How a small protein can bind the ribonuclease P protein component

What is the target? It is the protein component of ribonuclease P from an Anaerolineae bacterium, possibly a single domain of it. In bacteria, this protein helps a catalytic RNA trim the leader from precursor transfer RNAs.

Target sequence: MQRARRIASAADFAIVRQQGRAYRDAGLVLLVRANGGDCTRFGFVTSKRLGGAVVRNRLRRLMREAARNSAAEMEPGFDVVAIATKAAVGLGYQEIRESFRSLSRKAGLMVDAS

What does the binding site look like? It mixes grease with strong positive charge. Phe13, Val29, Leu31, Val45 and Ile83 offer hydrophobic surface, while Arg17, Arg24, Arg49, Arg56, Arg60 and Arg64 surround it with positive charge. The target strand holding Phe44, Val45 and Thr46 also has backbone groups available for pairing.

What binds there? The starting point is a minibinder of 86 residues, with three helices followed by a short strand.

Starting design: GLIGLTLDEVLAALRELEEEARPGANEELLEALEKEFREHIAEAKRRGWSEDEVERVEDQWNRAIGMAYATVVLTAPPEDVDIEGN

How does it hold on? On helix 3, the binder's Tyr69, Val73 and Leu74 pack on hydrophobic target residues, and Asn62 hydrogen-bonds to Arg24. On the strand, Asp82 and Glu84 pair with the target's backbone and form salt bridges to its arginines, while Ile83 packs on Phe13 and Val45. All structures and outcomes here are computed from modelled interfaces; none has been measured in an experiment.

What does I83L do in the middle of the binder's strand?
Result: I83L scores level with the current lead, which is still the starting design, and is not carried forward. Ile83 packs on the target's Phe13 and Val45, and Leu83 does the same. The likely reason is that the two side chains are equally greasy and similar in size.

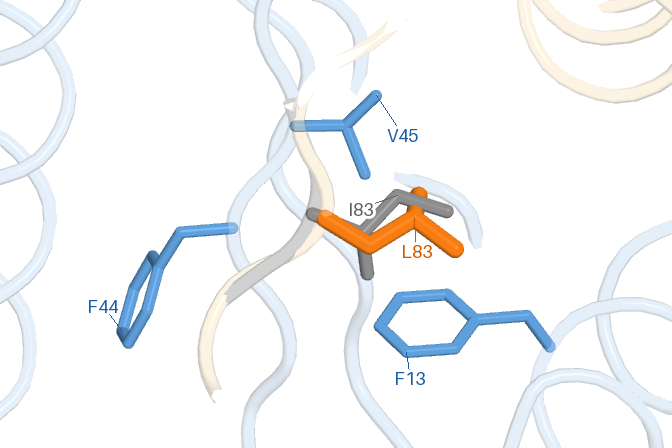
Close-up of I83L, with the old side chain in gray, the new one in orange and the target's Phe13, Phe44 and Val45 in blue. Here and below, any dashes link polar atoms that lie close in one sampled model; the text goes by what most predictions agree on, which may be fewer bonds.

What does V72I do on helix 3 of the binder?
Result: V72I scores above the current lead and is carried forward. Neither Val72 nor Ile72 has a steady contact with the target, and Tyr69 even loses its packing on the target's Val29. The contacts therefore do not explain the gain.

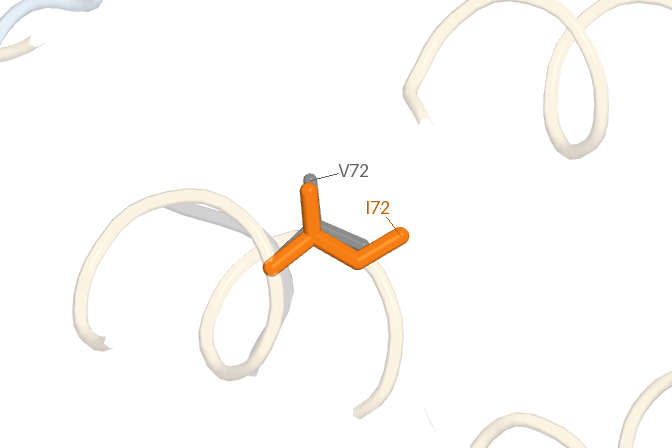
Close-up of V72I, where no target residue is close enough to be drawn.

What if I83L returns together with F37M, a substitution on helix 2?
Result: The pair scores about the same as the current lead, which stays in place. Phe37 has no steady target contact, and Met37 only grazes Arg24. Leu83 again packs on Phe13 and Val45. Elsewhere, the binder's Asp59 gains a salt bridge with Lys106, and Tyr69 and Thr71 gain packing on Val29 and Arg17. These additions bring no predicted benefit.

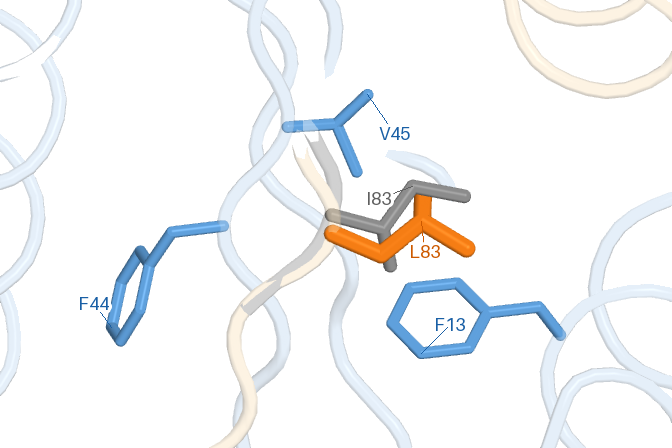
Close-up of I83L, made alongside F37M, with the target's Phe13, Phe44 and Val45.

What follows from Y69T and T71Y on helix 3, combined with E84D on the strand?
Result: This trio scores below the current lead and is dropped. Tyr69 packs on Ile83 and Thr85, and its side chain hydrogen-bonds to the backbone of Ala84. Thr69 packs only on Val29. Tyr71 merely brushes Arg17, as Thr71 does. Asp84 keeps the backbone pairing with Phe44 and has a salt bridge with Arg64. The smaller side chain at 69 may be costly, but the step cannot separate the three effects.

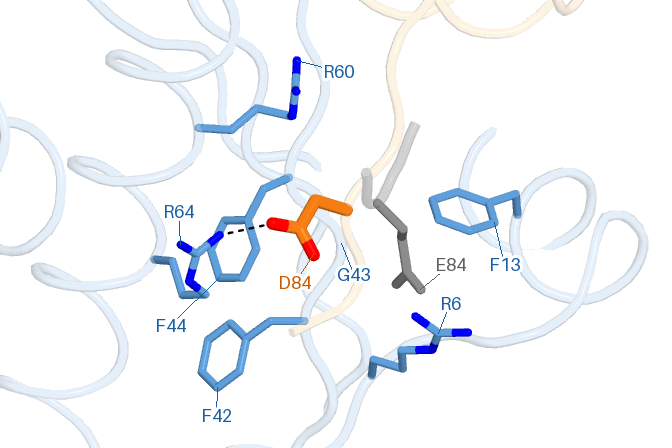
Close-up of E84D, with the target's Arg6, Phe13, Phe42, Gly43, Phe44, Arg60 and Arg64.

Can helix 3 take N62D and Y69W together?
Result: The double substitution scores far below the current lead, which is kept. Asn62 hydrogen-bonds to Arg24, and Tyr69 has the packing and backbone hydrogen bond already described. The model of the variant is too uncertain to show what Asp62 and Trp69 do instead. Neither can be singled out for the loss.

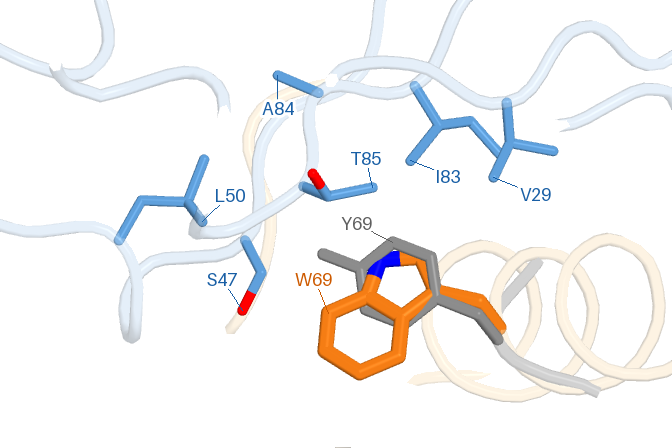
Close-up of Y69W, with the target's Val29, Ser47, Leu50, Ile83, Ala84 and Thr85.

What about N62V and Y69K at the same two positions?
Result: Again the pair scores far below the current lead, and neither substitution is kept. No reliable placement emerges, so the new contacts cannot be read. One plausible factor is polarity: valine's side chain cannot make the hydrogen bond that Asn62 makes to Arg24. The share due to Lys69 remains unknown.

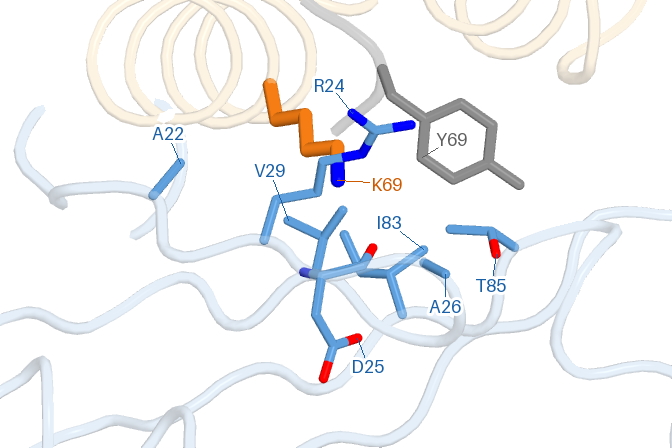
Close-up of Y69K, with the variant laid onto the earlier design's pose, and the target's Ala22, Arg24, Asp25, Ala26, Val29, Ile83 and Thr85.

How does N62Q on helix 3 fare alongside D82F on the strand?
Result: The combination scores below the current lead, so both are left behind. Gln62 keeps the hydrogen bond to Arg24. Asp82 pairs with the backbone of Thr46, hydrogen-bonds to Thr46 and forms salt bridges with Arg56 and Arg60. Phe82 keeps the backbone pairing and packs on Lys48 and Arg56, but has no charge to offer. That lost charge is a reasonable suspect, though not an isolated one.

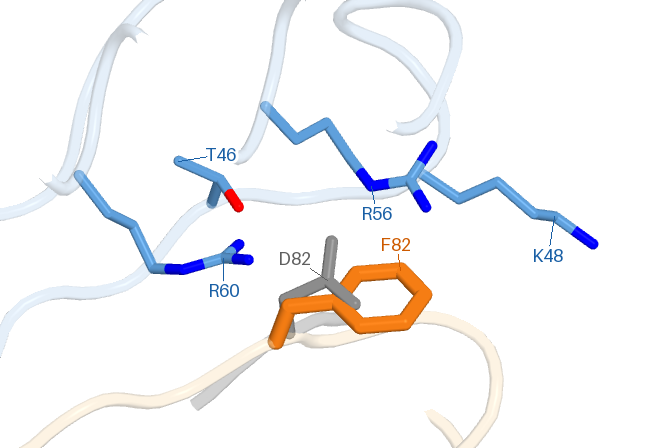
Close-up of D82F, with the target's Thr46, Lys48, Arg56 and Arg60.

What do M67F on helix 3, E79D in the loop and E84F on the strand do together?
Result: The set scores below the current lead, which does not change. Met67 packs on Arg21, Ala22 and Leu31, whereas Phe67 makes only light contact with Arg17, Gly20, Ala22 and Leu31. Asp79 keeps its backbone hydrogen bond to Lys48, and Phe84 keeps the backbone pairing with Phe44. Asp82 loses a hydrogen bond to Thr46. Weaker packing at 67 may contribute, but the cause is not isolated.

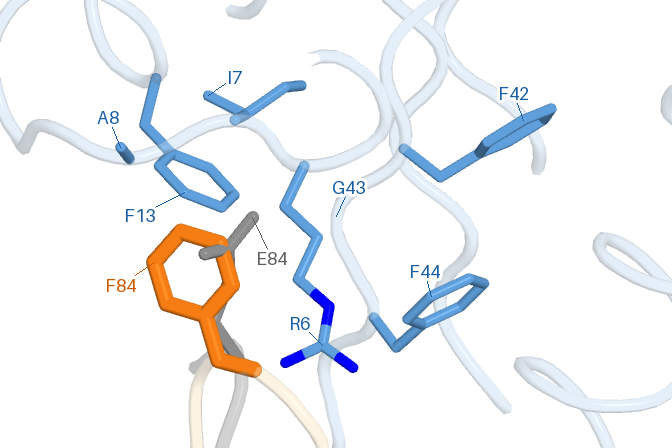
Close-up of E84F, with the target's Arg6, Ile7, Ala8, Phe13, Phe42, Gly43 and Phe44.

What happens with Y69L on helix 3, D80E in the loop and E84K on the strand?
Result: These three together score far below the current lead, and none is adopted. Before the change, Tyr69 packs on Ile83 and Thr85, while Asp80 and Glu84 pair with the backbones of Lys48 and Phe44. Afterwards the placement is too doubtful to interpret. Lys84 would bring positive charge to an arginine-rich area, which may hurt, but blame cannot be assigned.

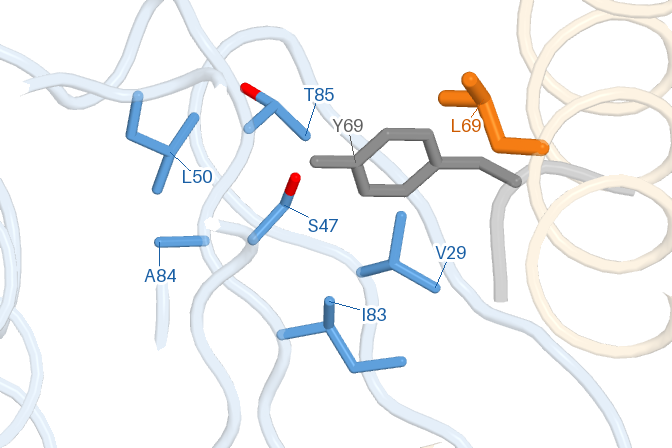
Close-up of Y69L, with the variant laid onto the earlier design's pose, and the target's Val29, Ser47, Leu50, Ile83, Ala84 and Thr85.

Does I83L alone behave differently now that Ile72 is present?
Result: It scores level with the current lead, so Ile83 stays. Leu83 packs on Phe13 and Val45, just as Ile83 does. Thr71 gains packing on Arg17 and Glu84 on Phe44, with no clear effect. The similarity of the two aliphatic side chains remains the simplest explanation.

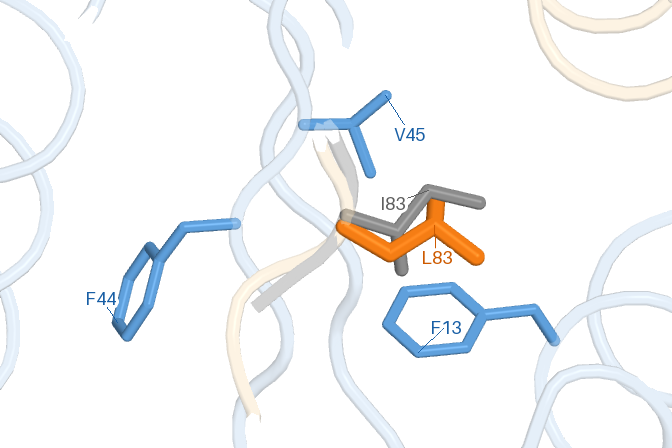
Close-up of I83L in the design carrying Ile72, with the target's Phe13, Phe44 and Val45.

What if A64V on helix 3 joins F37M and I83L?
Result: The trio scores above the current lead, and all three substitutions are carried forward. Met37 lightly touches Arg24, Val64 has no steady target contact, and Leu83 now packs on Ala10 as well as Phe13 and Val45. Asp59 gains a salt bridge with Lys106. Since F37M and I83L without A64V only match the same lead, Val64 appears to matter, perhaps only in their company. Its own contacts do not show why.

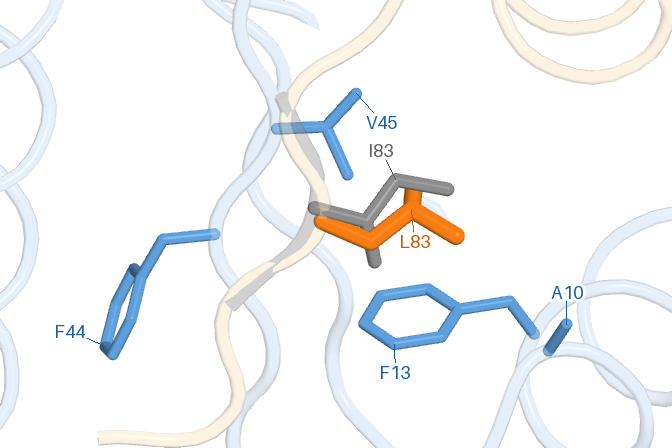
Close-up of I83L, made alongside F37M and A64V, with the target's Ala10, Phe13, Phe44 and Val45.

Can the binder accept L74P near the end of helix 3?
Result: L74P scores far below the current lead and is rejected. Leu74 packs on Arg17, Val45 and Ile83; Pro74 only skims Phe13 and Val45. The whole binder shifts, and Tyr69 loses its hydrogen bond to the backbone of Ala84. New contacts by Arg22, Glu27 and Ala70 do not make up for this. The loss of leucine's greasy bulk is a likely cause.

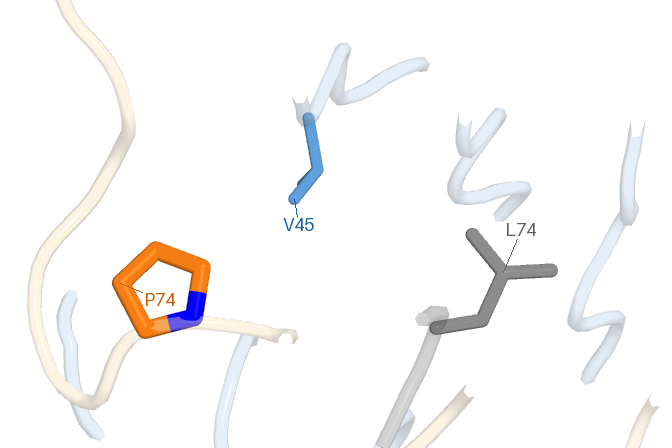
Close-up of L74P, with the old binder laid onto the new pose, and the target's Val45.

What does E84D do when made alone on the strand?
Result: E84D scores about the same as the current lead, and Glu84 is retained. Glu84 forms salt bridges with Arg60 and Arg64. Asp84 forms them with Arg6 and Arg64, still packs on Arg60 and keeps the backbone pairing with Phe44. Both residues are negative, which probably explains why they are interchangeable here.

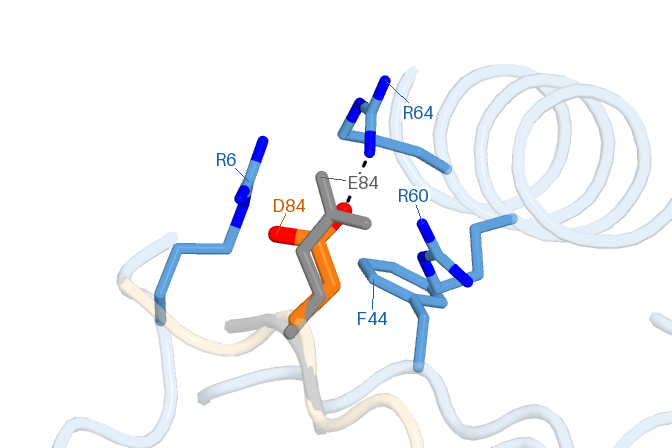
Close-up of E84D, with the target's Arg6, Phe44, Arg60 and Arg64.

What does N62T do alone on helix 3?
Result: N62T scores far below the current lead, so Asn62 remains. Asn62 both hydrogen-bonds to Arg24 and packs on it; Thr62 keeps only the packing. Asp59 also loses its salt bridge with Lys106, and Glu84 its packing on Arg60. The missing hydrogen bond probably contributes, although these losses look small for so large a drop.

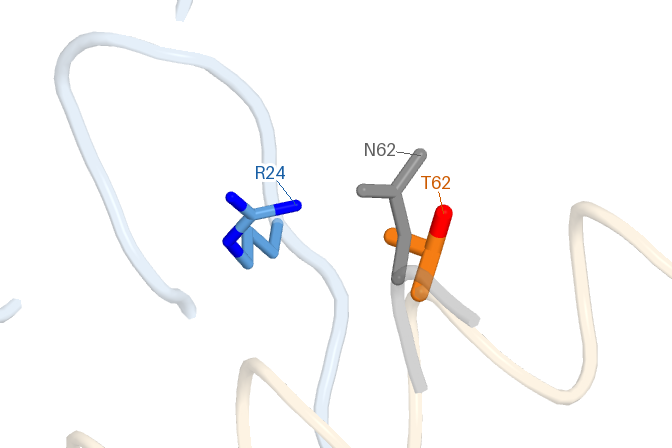
Close-up of N62T, with the target's Arg24.

And L74G, at the helix position where proline has been tried?
Result: L74G scores far below the current lead and goes no further. Leu74's packing on Arg17, Val45 and Ile83 has no readable replacement, because the variant's placement is uncertain. Glycine, like proline, lacks leucine's large hydrophobic side chain, so the same inference fits both.

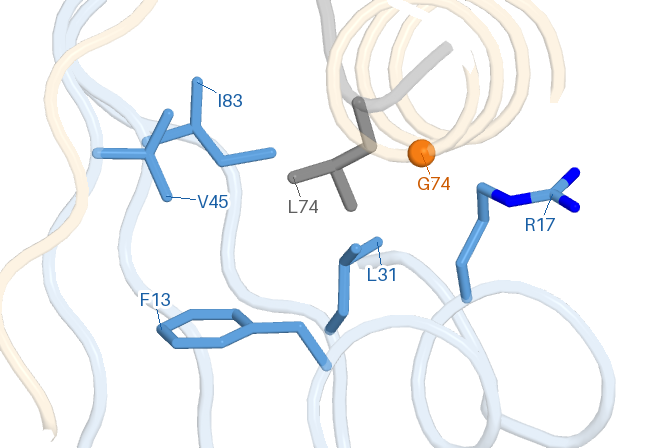
Close-up of L74G, with the target's Phe13, Arg17, Leu31, Val45 and Ile83.

What does D82P do on the strand?
Result: D82P scores far below the current lead, and Asp82 is kept. The backbone pairing with Thr46 and the salt bridges with Arg56 and Arg60 disappear, leaving Pro82 with a faint touch on Arg60. The binder shifts, Asp80 loses its pairing with Lys48, and Leu83 loses Ala10 and Phe13. Proline has no charge for the arginines, a probable part of the cost.

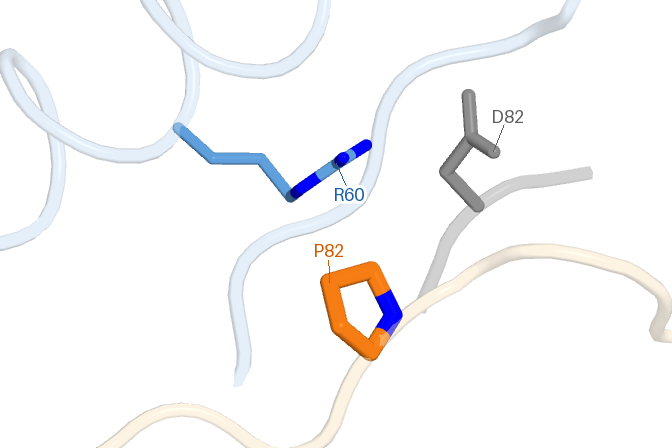
Close-up of D82P, with the old binder laid onto the new pose, and the target's Arg60.

What does E34Y do on helix 2?
Result: E34Y scores above the current lead and is carried forward. Glu34 forms a salt bridge with Arg24, whereas Tyr34 hydrogen-bonds to it and packs on it. Arg22 gains hydrogen bonds to Arg17 and Gln18, while Met67 loses packing on Arg21 and Leu31. Tyrosine's aromatic ring, able to pack on an arginine, may help.

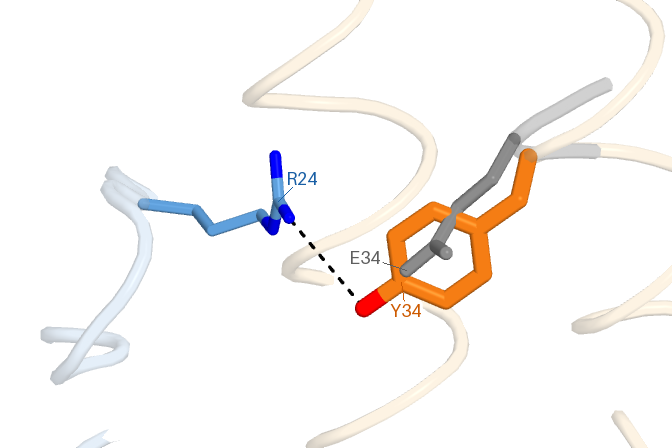
Close-up of E34Y, with the target's Arg24.

What if Y34E restores the glutamate while P23A changes helix 1?
Result: The pair scores above the current lead, and both substitutions are carried forward. Glu34 regains its salt bridge with Arg24 in place of tyrosine's hydrogen bond and packing. Pro23 slightly touches Arg17, while Ala23 has no steady contact. Across this step and the one before it, the only net change is P23A, so Ala23 looks favorable beside Glu34. The contacts do not explain why.

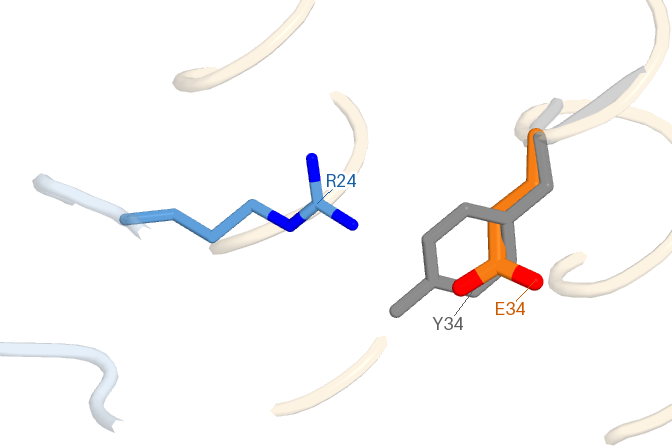
Close-up of Y34E, made alongside P23A, with the target's Arg24.

What does V81L do at the start of the strand?
Result: V81L scores level with the current lead, and Val81 stays. Both side chains only lightly touch Val45 and Thr46. Leu74 gains packing on Ile83 without a clear benefit. Both residues are aliphatic, which fits the lack of change.

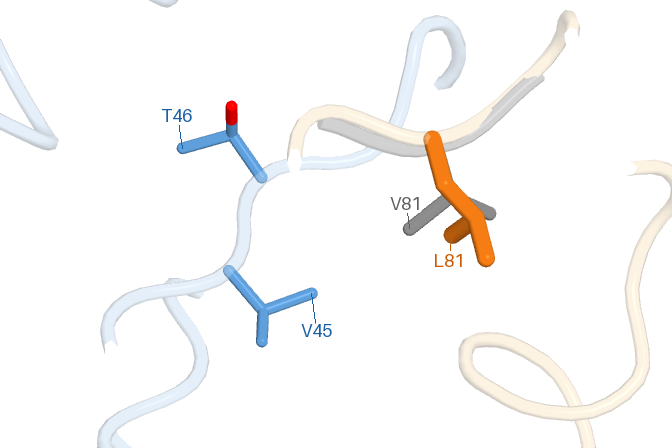
Close-up of V81L, with the target's Val45 and Thr46.

Which design is best overall? It is the one carrying F37M, A64V, V72I, I83L and P23A, with Glu34 as at the start. It scores far above the starting design, and its modelled interface is confident.

Best design: GLIGLTLDEVLAALRELEEEARAGANEELLEALEKEMREHIAEAKRRGWSEDEVERVEDQWNRVIGMAYATIVLTAPPEDVDLEGN

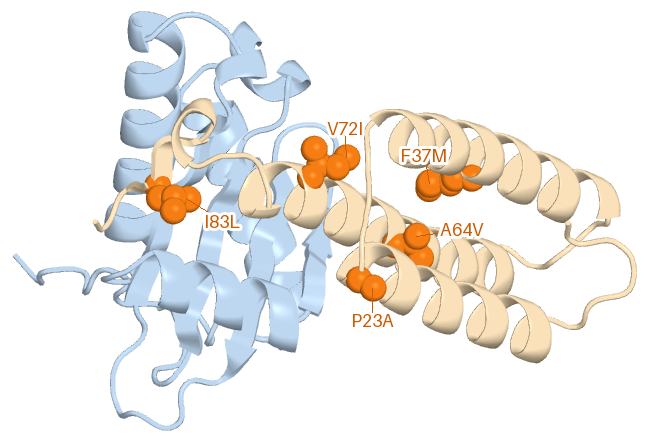
The whole complex, with the target in pale blue, the binder in pale orange and the side chains that differ from the start as orange spheres.

What does this target want from a binder? The predictions favor a greasy core edged with negative charge. Leucine at 74 is strongly preferred to proline or glycine, and position 83 accepts isoleucine or leucine against Phe13 and Val45. Tyrosine is the safest choice at 69: every design that replaces it scores lower, though always with other substitutions present.

Where should polar and charged groups go? Asn62 suits Arg24, and threonine there is costly; glutamine keeps the hydrogen bond but is tested only beside D82F. Asp82 both pairs with the strand and meets Arg56 and Arg60. Position 84 accepts either acid, while phenylalanine and lysine appear only in losing combinations. At 34, glutamate and tyrosine can both engage Arg24.

What is best avoided? The predictions disfavor proline at 74 and 82, and give reason for caution about losing negative charge beside the arginines. They also suggest looking beyond direct contacts: Ile72 and Ala23, and probably Val64, help without steadily touching the target, for reasons the contacts leave open.